Designing a minibinder against a PadR-like regulator from Acidilobus

An arginine rises from a helix near the start of the target, its long, positively charged side chain flanked by two glycines that have no side chain at all. Around it lie mostly helical surfaces that mix hydrophobic and charged residues. The target is a PadR-like transcriptional regulator from Acidilobus, possibly just one domain of it, and the binder is a 93-residue miniprotein.

Target sequence: MLDMKGGLLRGLATFMILAELAERPKCGYEIGKDISQKVGGKLPPGYVYVMLSMLEKKGLVESSPIGERKKEYRITEKGIDFLIEHEQHIDKVIALLREVEGVARSLRYSRLQKSGGLREGEPSQS

Starting design: DEDSDDFSGPAGKRRYRRMKRRMIRMERRELRQALRALRRLERRLARLEAAPDPDSPETREARLETIALIKYAIAFIKATIESLKQILSFMDD

Co-folded model of the target and the binder:
């Protein structure tokens, strides 16, 4: 089965990581933790570090040592430009998710009035 | 889990390239599967909306619930598709 929730989060990883670093410089662990707290889900641990490496190679972030074997990442001006350039893409994803929210509300209302089909686990009546 | 950069040095660079390649293949497969699922759902929705009205109230209500569930899945998968297109565009450089 296709994992749509995980795919959505992975597809937005660049924007979420850059947004976290726009607040302040952070290490990779902090980035992953702060995203998880905000969205209530997790990016896979290796995914964050691969994405940070890609962002750094593209000049969207840069890193510096902050002790033994730890790196602090910071957003660059090019990284800020990337967020600004892709604002319209982010808006499109938000609009689609608002459609999801509207349909979910409609389904909830329908179930409160009577039992529905088995598509999402119909409550059983005994 | 750890704050280490495992991608330094020659072995680290090989691991990075391997992981990136694996990630691109995974996201491409996810996108293909999502596009196929979207087309399947859209065809099913079109058939349900074009079908004659059912002969009983409970069958009509079940059809409306099914239509709503399909619309929910379509909207969510469209959002996922847009996200996957963006990350793949980013990774393919």
């Amino acid at each position: 089965m296709l994992d749509m929730k995980g795919g959505l989060l992975r597809g937005l990883a660049t924007f979420m990581i850059l947004a976290e670093l726009a607040e302040r410089p952070k290490c990779g662990y902090e980035i992953g933790k702060d995203i998880s707290q905000k969205v209530g889900g997790k990016l896979p641990p290796g995914y964050v570090y691969v994405m940070l490496s890609m962002l750094e190679k593209k000049g969207l972030v840069e890193s510096s040592p902050i002790g033994e074997r730890k790196k602090e990442y910071r957003i660059t001006e090019k990284g800020i430009d990337f967020l600004i350039e892709h604002e319209q893409h982010i808006d499109k994803v938000i609009a689609l998710l608002r459609e999801v929210e509207g349909v979910a509300r409609s389904l909830r209302y329908s179930r409160l009035q009577k039992s529905g089909g088995l598509r999402e686990g119909e409550p059983s009546q005994s | 889990d750890e704050d280490s950069d495992d991608f330094s040095g020659p072995a680290g660079k090989r691991r990075y390239r391997r992981m990136k390649r694996r990630m691109i293949r995974m996201e491409r497969r996810e996108l293909r599967q999502a596009l196929r699922a979207l087309r399947r759902l859209e065809r099913r929705l079109a058939r349900l909306e074009a079908a004659p009205d059912p002969d009983s109230p409970e069958t009509r209500e079940a059809r409306l619930e099914t239509i709503a569930l399909i619309k929910y899945a379509i909207a969510f998968i469209k959002a996922t598709i847009e996200s996957l297109k963006q990350i793949l565009s980013f990774m393919d450089d």

The arginine is the target's Arg10. The binder meets the site with an N-terminal loop and two helices, and each design below is made from the running best and compared with it. All structures and outcomes here come from computed models of the complex, not from measurement.

The first design carries F7V and is a poorer predicted binder than the start. In the binder's loop, Phe7 lies against the target's Tyr49, Val50 and Ser53, whereas valine makes no lasting contact. The short, branched side chain probably cannot span the distance that the ring covers.

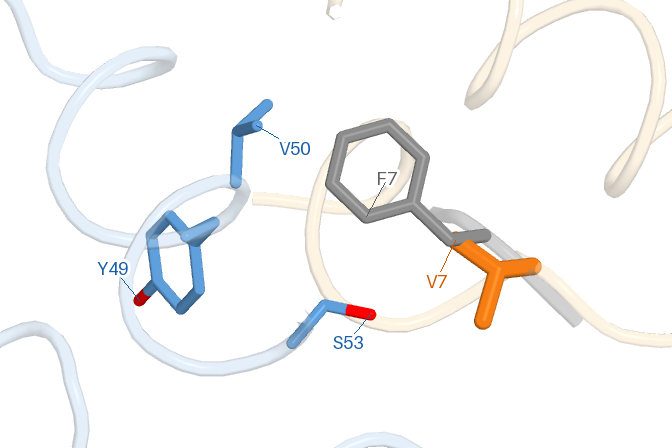
F7V beside the target's Tyr49, Val50 and Ser53, with the old side chain in gray, the new in orange and target residues in blue. In every panel, a dashed line is a polar contact in that particular model; the text follows the consensus of the predictions, so the two can differ.

Together, F76V and F90L are predicted to impair binding. Both shrink aromatic residues on the binder's second helix. Phe76 touches the target's Met4, Lys5, Leu8, Leu97 and Val100, and valine keeps only Val100. Phe90 sits among the target's Thr14, Met51, Met54, Leu55, Lys58, Leu60 and Phe82, and leucine keeps only Thr14, Met54 and Lys58. Either loss of packing could be responsible.

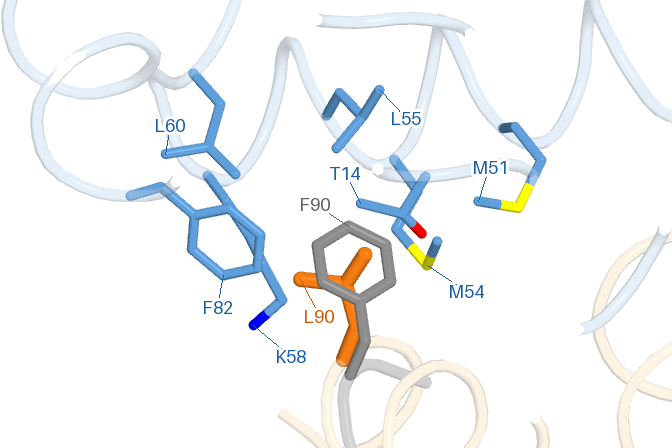
F90L among the target's Thr14, Met51, Met54, Leu55, Lys58, Leu60 and Phe82.

With E2D, L84H and F90N, the design scores far below the running best. No reliable complex is predicted, so the new contacts are unknown. The binder's Glu2 had no stable partner, but Leu84 rested on the target's Gly7 and Phe90 occupied a largely hydrophobic pocket. Polar replacements at those two helix positions are plausible causes, though neither is isolated.

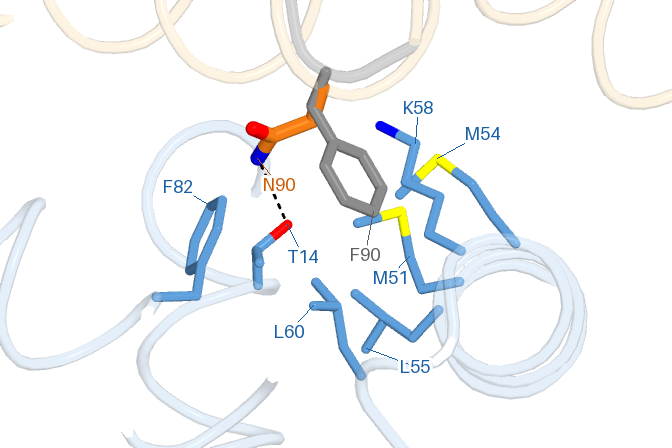
F90N with the target's Thr14, Met51, Leu55, Phe82 and nearby residues.

Q86F gives a better predicted binder. On the second helix, Gln86 touches the target's Phe15 and His89; phenylalanine retains both and adds the target's Phe82 and His86. A flat, nonpolar ring seems to suit this aromatic cluster better than an amide does, even though the binder's Phe90 loses a backbone hydrogen bond to the target's Lys58. The edit is carried forward.

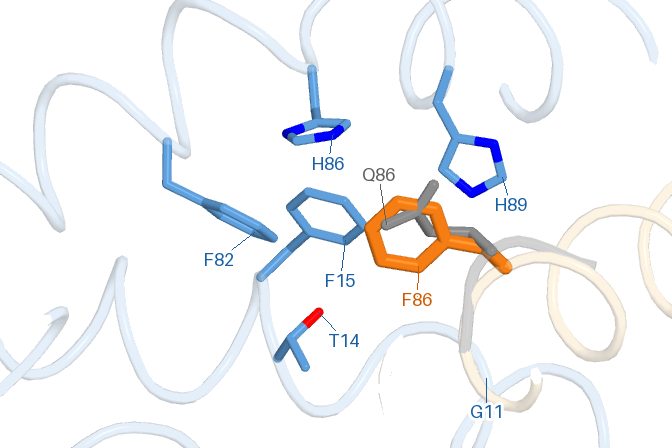
Q86F beside the target's Phe15, Phe82, His86 and His89.

The combination of E27K, E65L and A75F is predicted to impair binding severely. Glu27, on the binder's first helix, forms a salt bridge with the target's Arg10 and a hydrogen bond with its Tyr47; lysine gives up both and brings a like charge close to Arg10. On the second helix, Leu65 trades a salt bridge with the target's Arg111 for a faint touch on Leu107, while Phe75 adds the target's Val103 to alanine's contacts with Glu99 and Val100. The disrupted charge pairs are the likeliest explanation.

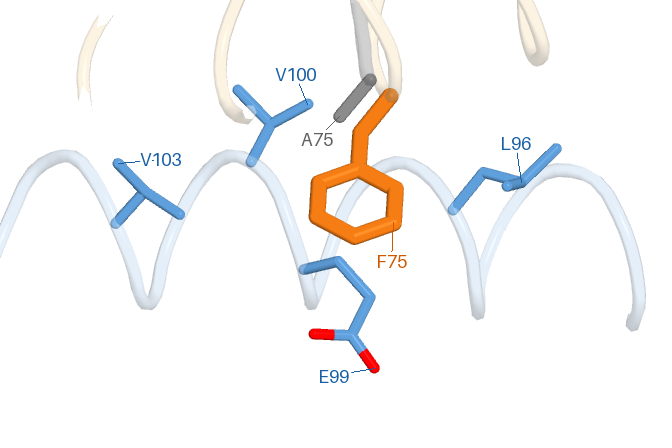
A75F near the target's Leu96, Glu99, Val100 and Val103.

M26Y with E27D leaves predicted binding about the same. On the first helix, Tyr26 leans on the target's Arg10 as methionine did. The shorter Asp27 keeps the salt bridge but loses the hydrogen bond to the target's Tyr47, and the binder's Glu30 now also pairs with Arg10. Preserving the negative charge may be what matters. Neither edit is kept.

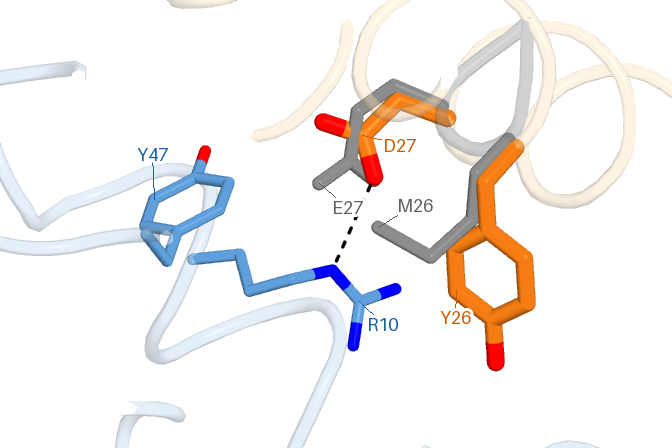
E27D and M26Y beside the target's Arg10 and Tyr47.

M91W scores below the running best. Near the end of the second helix, Met91 touches the target's Met54, and tryptophan extends this to Tyr47, Val50 and Met51. Meanwhile, the binder's Lys20 loses contact with Met54 and its Glu27 stops packing against Arg10. The bulky ring may crowd its neighbours, a reminder that more contact need not mean a better fit.

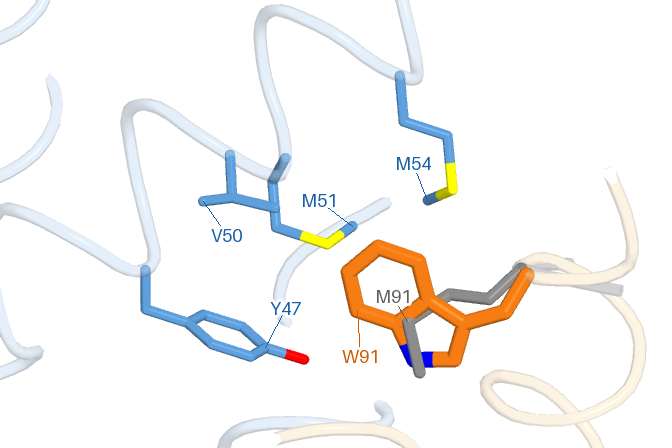
M91W against the target's Tyr47, Val50, Met51 and Met54.

Pairing E27D with I87V is predicted to improve binding. This time Asp27 holds both the salt bridge to the target's Arg10 and the hydrogen bond to Tyr47, and the binder's Glu30 again joins in at Arg10. On the second helix, Val87 stays on the target's Gly11 but gives up isoleucine's contact with Met51, while the binder's Phe90 regains the target's Leu60. A smaller side chain may let the helix settle against the glycine, but neither edit is tested alone. Both are carried forward.

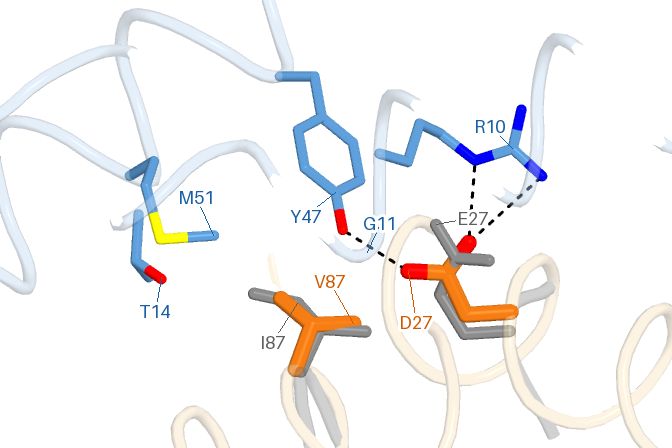
I87V and E27D with the target's Arg10, Gly11, Thr14, Tyr47 and Met51.

A73H and L84G make a much poorer predicted binder. Both lie on the second helix, where Ala73 has no lasting target contact and histidine only grazes the target's Met4. Leu84 covers the target's Gly7, whereas glycine merely brushes Gly11. Glycine removes hydrophobic surface and tends to destabilize helices, so it is a reasonable suspect, though the histidine may contribute.

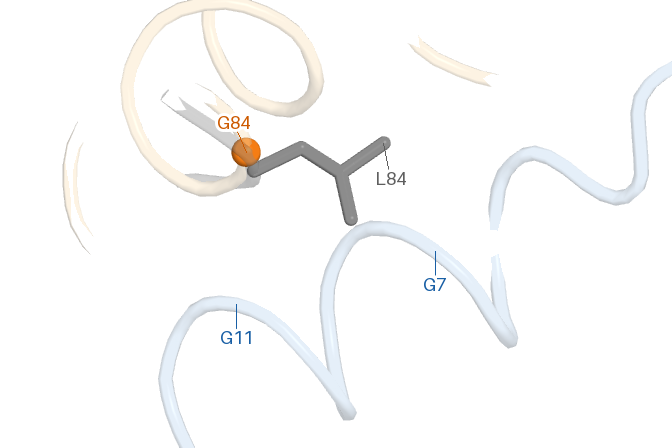
L84G opposite the target's Gly7 and Gly11.

The design with E82L and S83A scores above the running best. On the second helix, Glu82 forms a salt bridge with the target's Lys92; leucine gives that up but lies against His89, Lys92 and Val93. Ala83 touches the target's Gly11 and Leu12, just as serine did. Broader nonpolar packing, the removal of a hydroxyl from a snug spot and alanine's preference for helices could each help. Both edits join the running best.

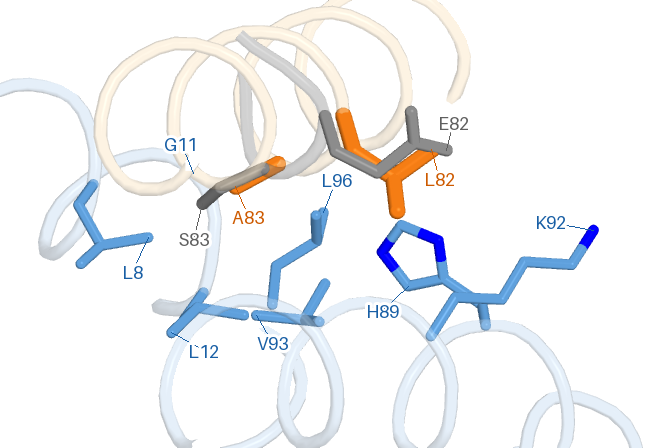
E82L and S83A near the target's Gly11, Leu12, His89, Lys92 and Val93.

I77T makes little difference to predicted binding. Ile77, on the second helix, touches the target's Met4, while the smaller, more polar threonine has no stable partner. That contact appears dispensable, and the running best stays as it is.

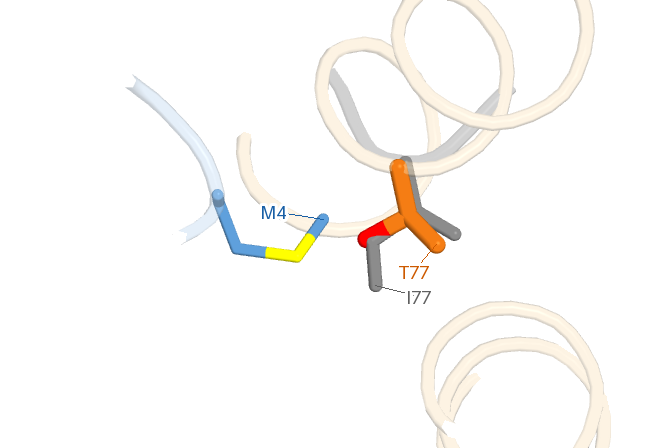
I77T near the target's Met4.

With D3N, L69Y and K78L, the design scores about level with the running best and is set aside. In the binder's loop, Asp3 only skims the target's Tyr49, and asparagine skims Pro45 and Tyr49. On the second helix, Tyr69 has a weaker touch on the target's Leu107 than leucine had, and Leu78 rests on Leu96 as lysine did. These modest changes seem to cost and add little overall.

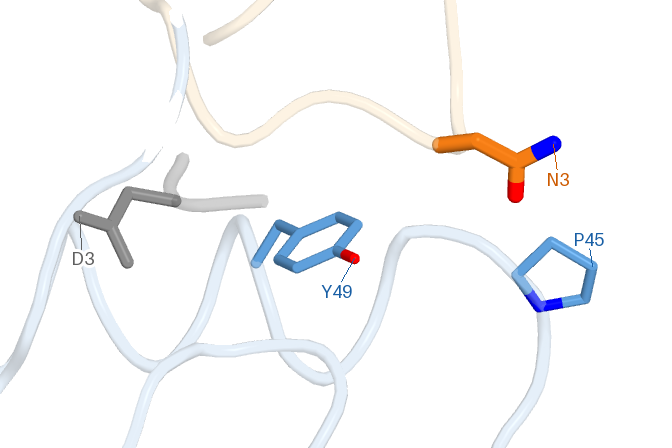
D3N near the target's Pro45 and Tyr49, with the old binder laid onto the new pose.

F90V is predicted to impair binding. Phe90 reaches the target's Thr14, Met51, Leu55, Lys58, Leu60 and Phe82, but valine touches only Met54 and Lys58, with a backbone hydrogen bond to the latter. This edit isolates the position, and it suggests that hydrophobicity is not enough: the side chain must also be large enough to fill the pocket.

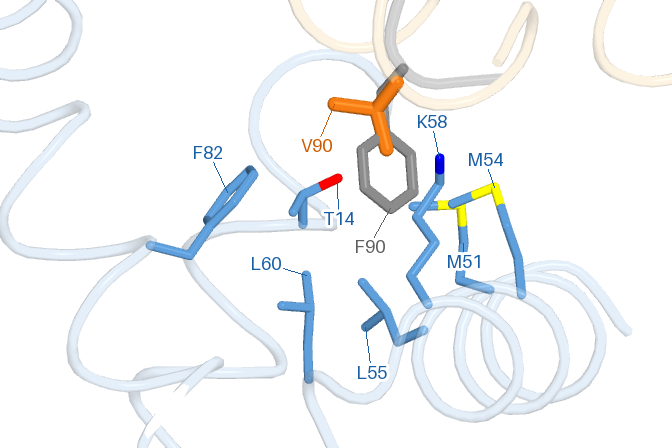
F90V among the target's Thr14, Met51, Met54, Leu55, Lys58, Leu60 and Phe82.

Predicted binding is essentially unchanged by M19N, which is not kept. Met19, on the first helix, lies against the target's Gly46 and Val50, while asparagine just brushes Val50. Since a shorter, polar residue serves about as well, this packing probably contributes little.

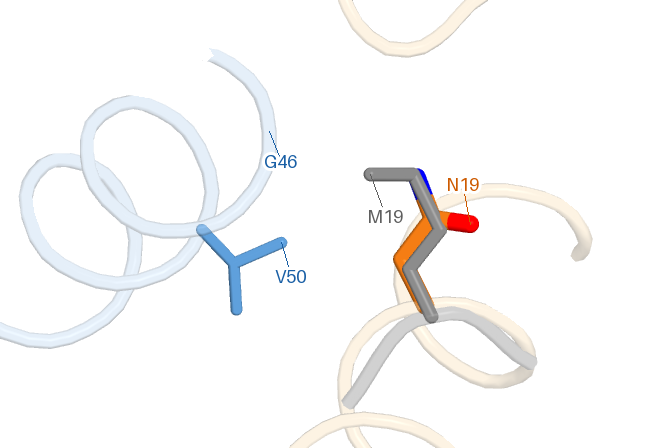
M19N beside the target's Gly46 and Val50.

D3N with M19L also scores about the same as the running best. The binder's Asn3 again grazes the target's Pro45 and Tyr49, and Leu19 keeps methionine's contact with Val50 but not with Gly46. Both positions look tolerant, and the running best is unchanged.

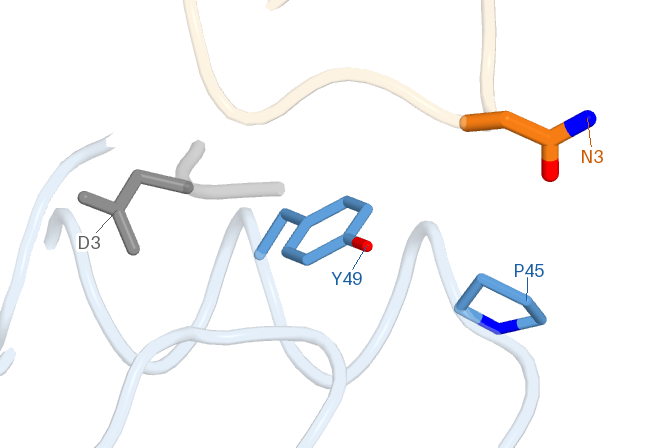
D3N beside the target's Pro45 and Tyr49, with the old binder superposed on the new pose.

Q33H and A79P yield a comparable predicted binder, and neither is kept. On the first helix, His33 has a fainter contact with the target's Leu2 than glutamine had. On the second, Pro79 preserves alanine's contacts with the target's Leu96 and Leu97, although the binder's Phe76 loses the target's Lys5 and Leu8. Proline usually disturbs a helix, so its apparent tolerance deserves caution, but its compact shape may fit here.

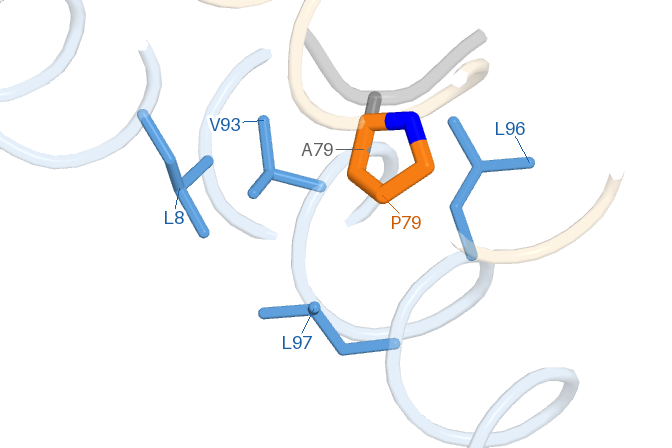
A79P near the target's Leu8, Val93, Leu96 and Leu97.

A79Y, T80I and V87H together score far below the running best. No dependable pose emerges, leaving only the old contacts to reason from. Along the second helix, Ala79 meets the target's Leu96 and Leu97, Thr80 lies on Gly7 and Leu8 and hydrogen-bonds to the backbone of Met4, and Val87 sits on Gly11. Every replacement is bulkier, so crowding is a likely cause, though no single edit can be blamed.

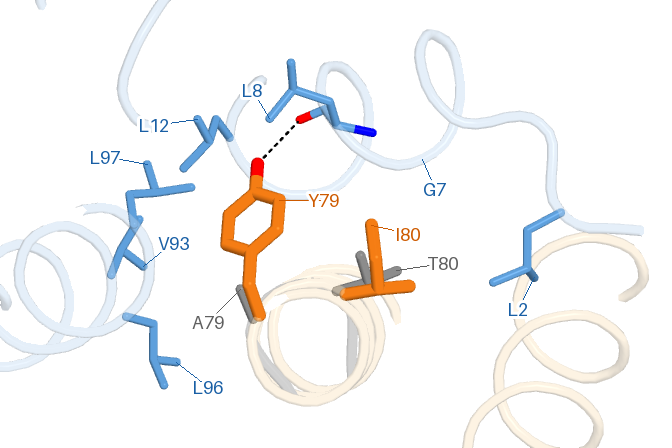
A79Y and T80I with the target's Gly7, Leu8, Leu96, Leu97 and nearby residues.

Combining D3N, M19L and F76Y produces a better predicted binder. Asn3 and Leu19 behave as they did when that pair alone made no difference, which points to F76Y. Yet on the second helix, Tyr76 keeps only the target's Leu8, giving up phenylalanine's contacts with Met4, Lys5 and Val100. Elsewhere, the binder's Glu30 gains a hydrogen bond to the backbone of the target's Gly7, while its Thr80 loses one to Met4. The contacts do not clearly explain the gain. All three edits are kept.

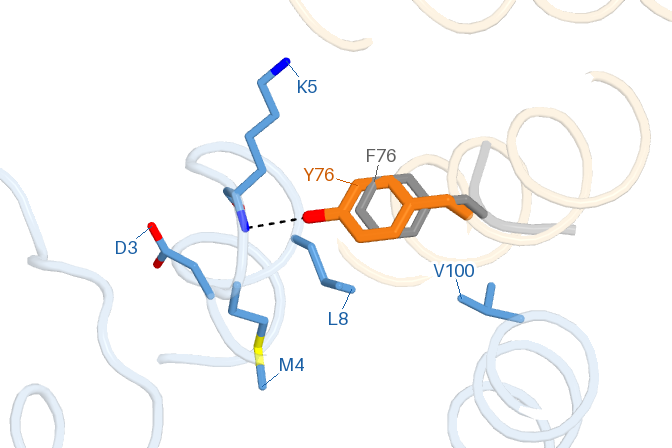
F76Y near the target's Asp3, Met4, Lys5, Leu8 and Val100.

This last design is the overall best, carrying D3N, M19L, E27D, F76Y, E82L, S83A, Q86F and I87V. It is a far better predicted binder than the start, and its interface is modelled with confidence.

Final design: DENSDDFSGPAGKRRYRRLKRRMIRMDRRELRQALRALRRLERRLARLEAAPDPDSPETREARLETIALIKYAIAYIKATILALKFVLSFMDD

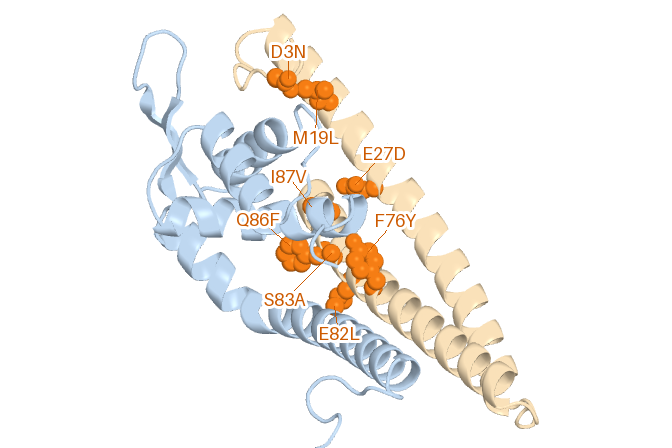
The whole final complex, with the target in pale blue, the binder in pale orange and side chains that differ from the start as orange spheres.

For this target, the predictions favor aromatic anchors on the binder: Phe90 in the pocket lined by the target's Met51, Leu55, Leu60 and Phe82, Phe86 against its Phe15 and histidines, and Phe7 over its Tyr49 and Val50. They also favor tyrosine at binder position 76, beside the target's Leu8. With less certainty, because the edits came in groups, they favor the binder's acidic Asp27 and Glu30 around the target's Arg10, a nonpolar Leu82, and compact side chains at 79, 80, 83 and 87, with Leu84 covering the target's Gly7. Binder positions 3, 19 and 77 appear permissive.

The models argue against shrinking Phe7 or Phe90 and against tryptophan at 91. On the evidence of combined edits, they also discourage a positive charge facing the target's Arg10, loss of the binder's Glu65 salt bridge with the target's Arg111, glycine or histidine at 84, and added bulk where the second helix runs close to the target.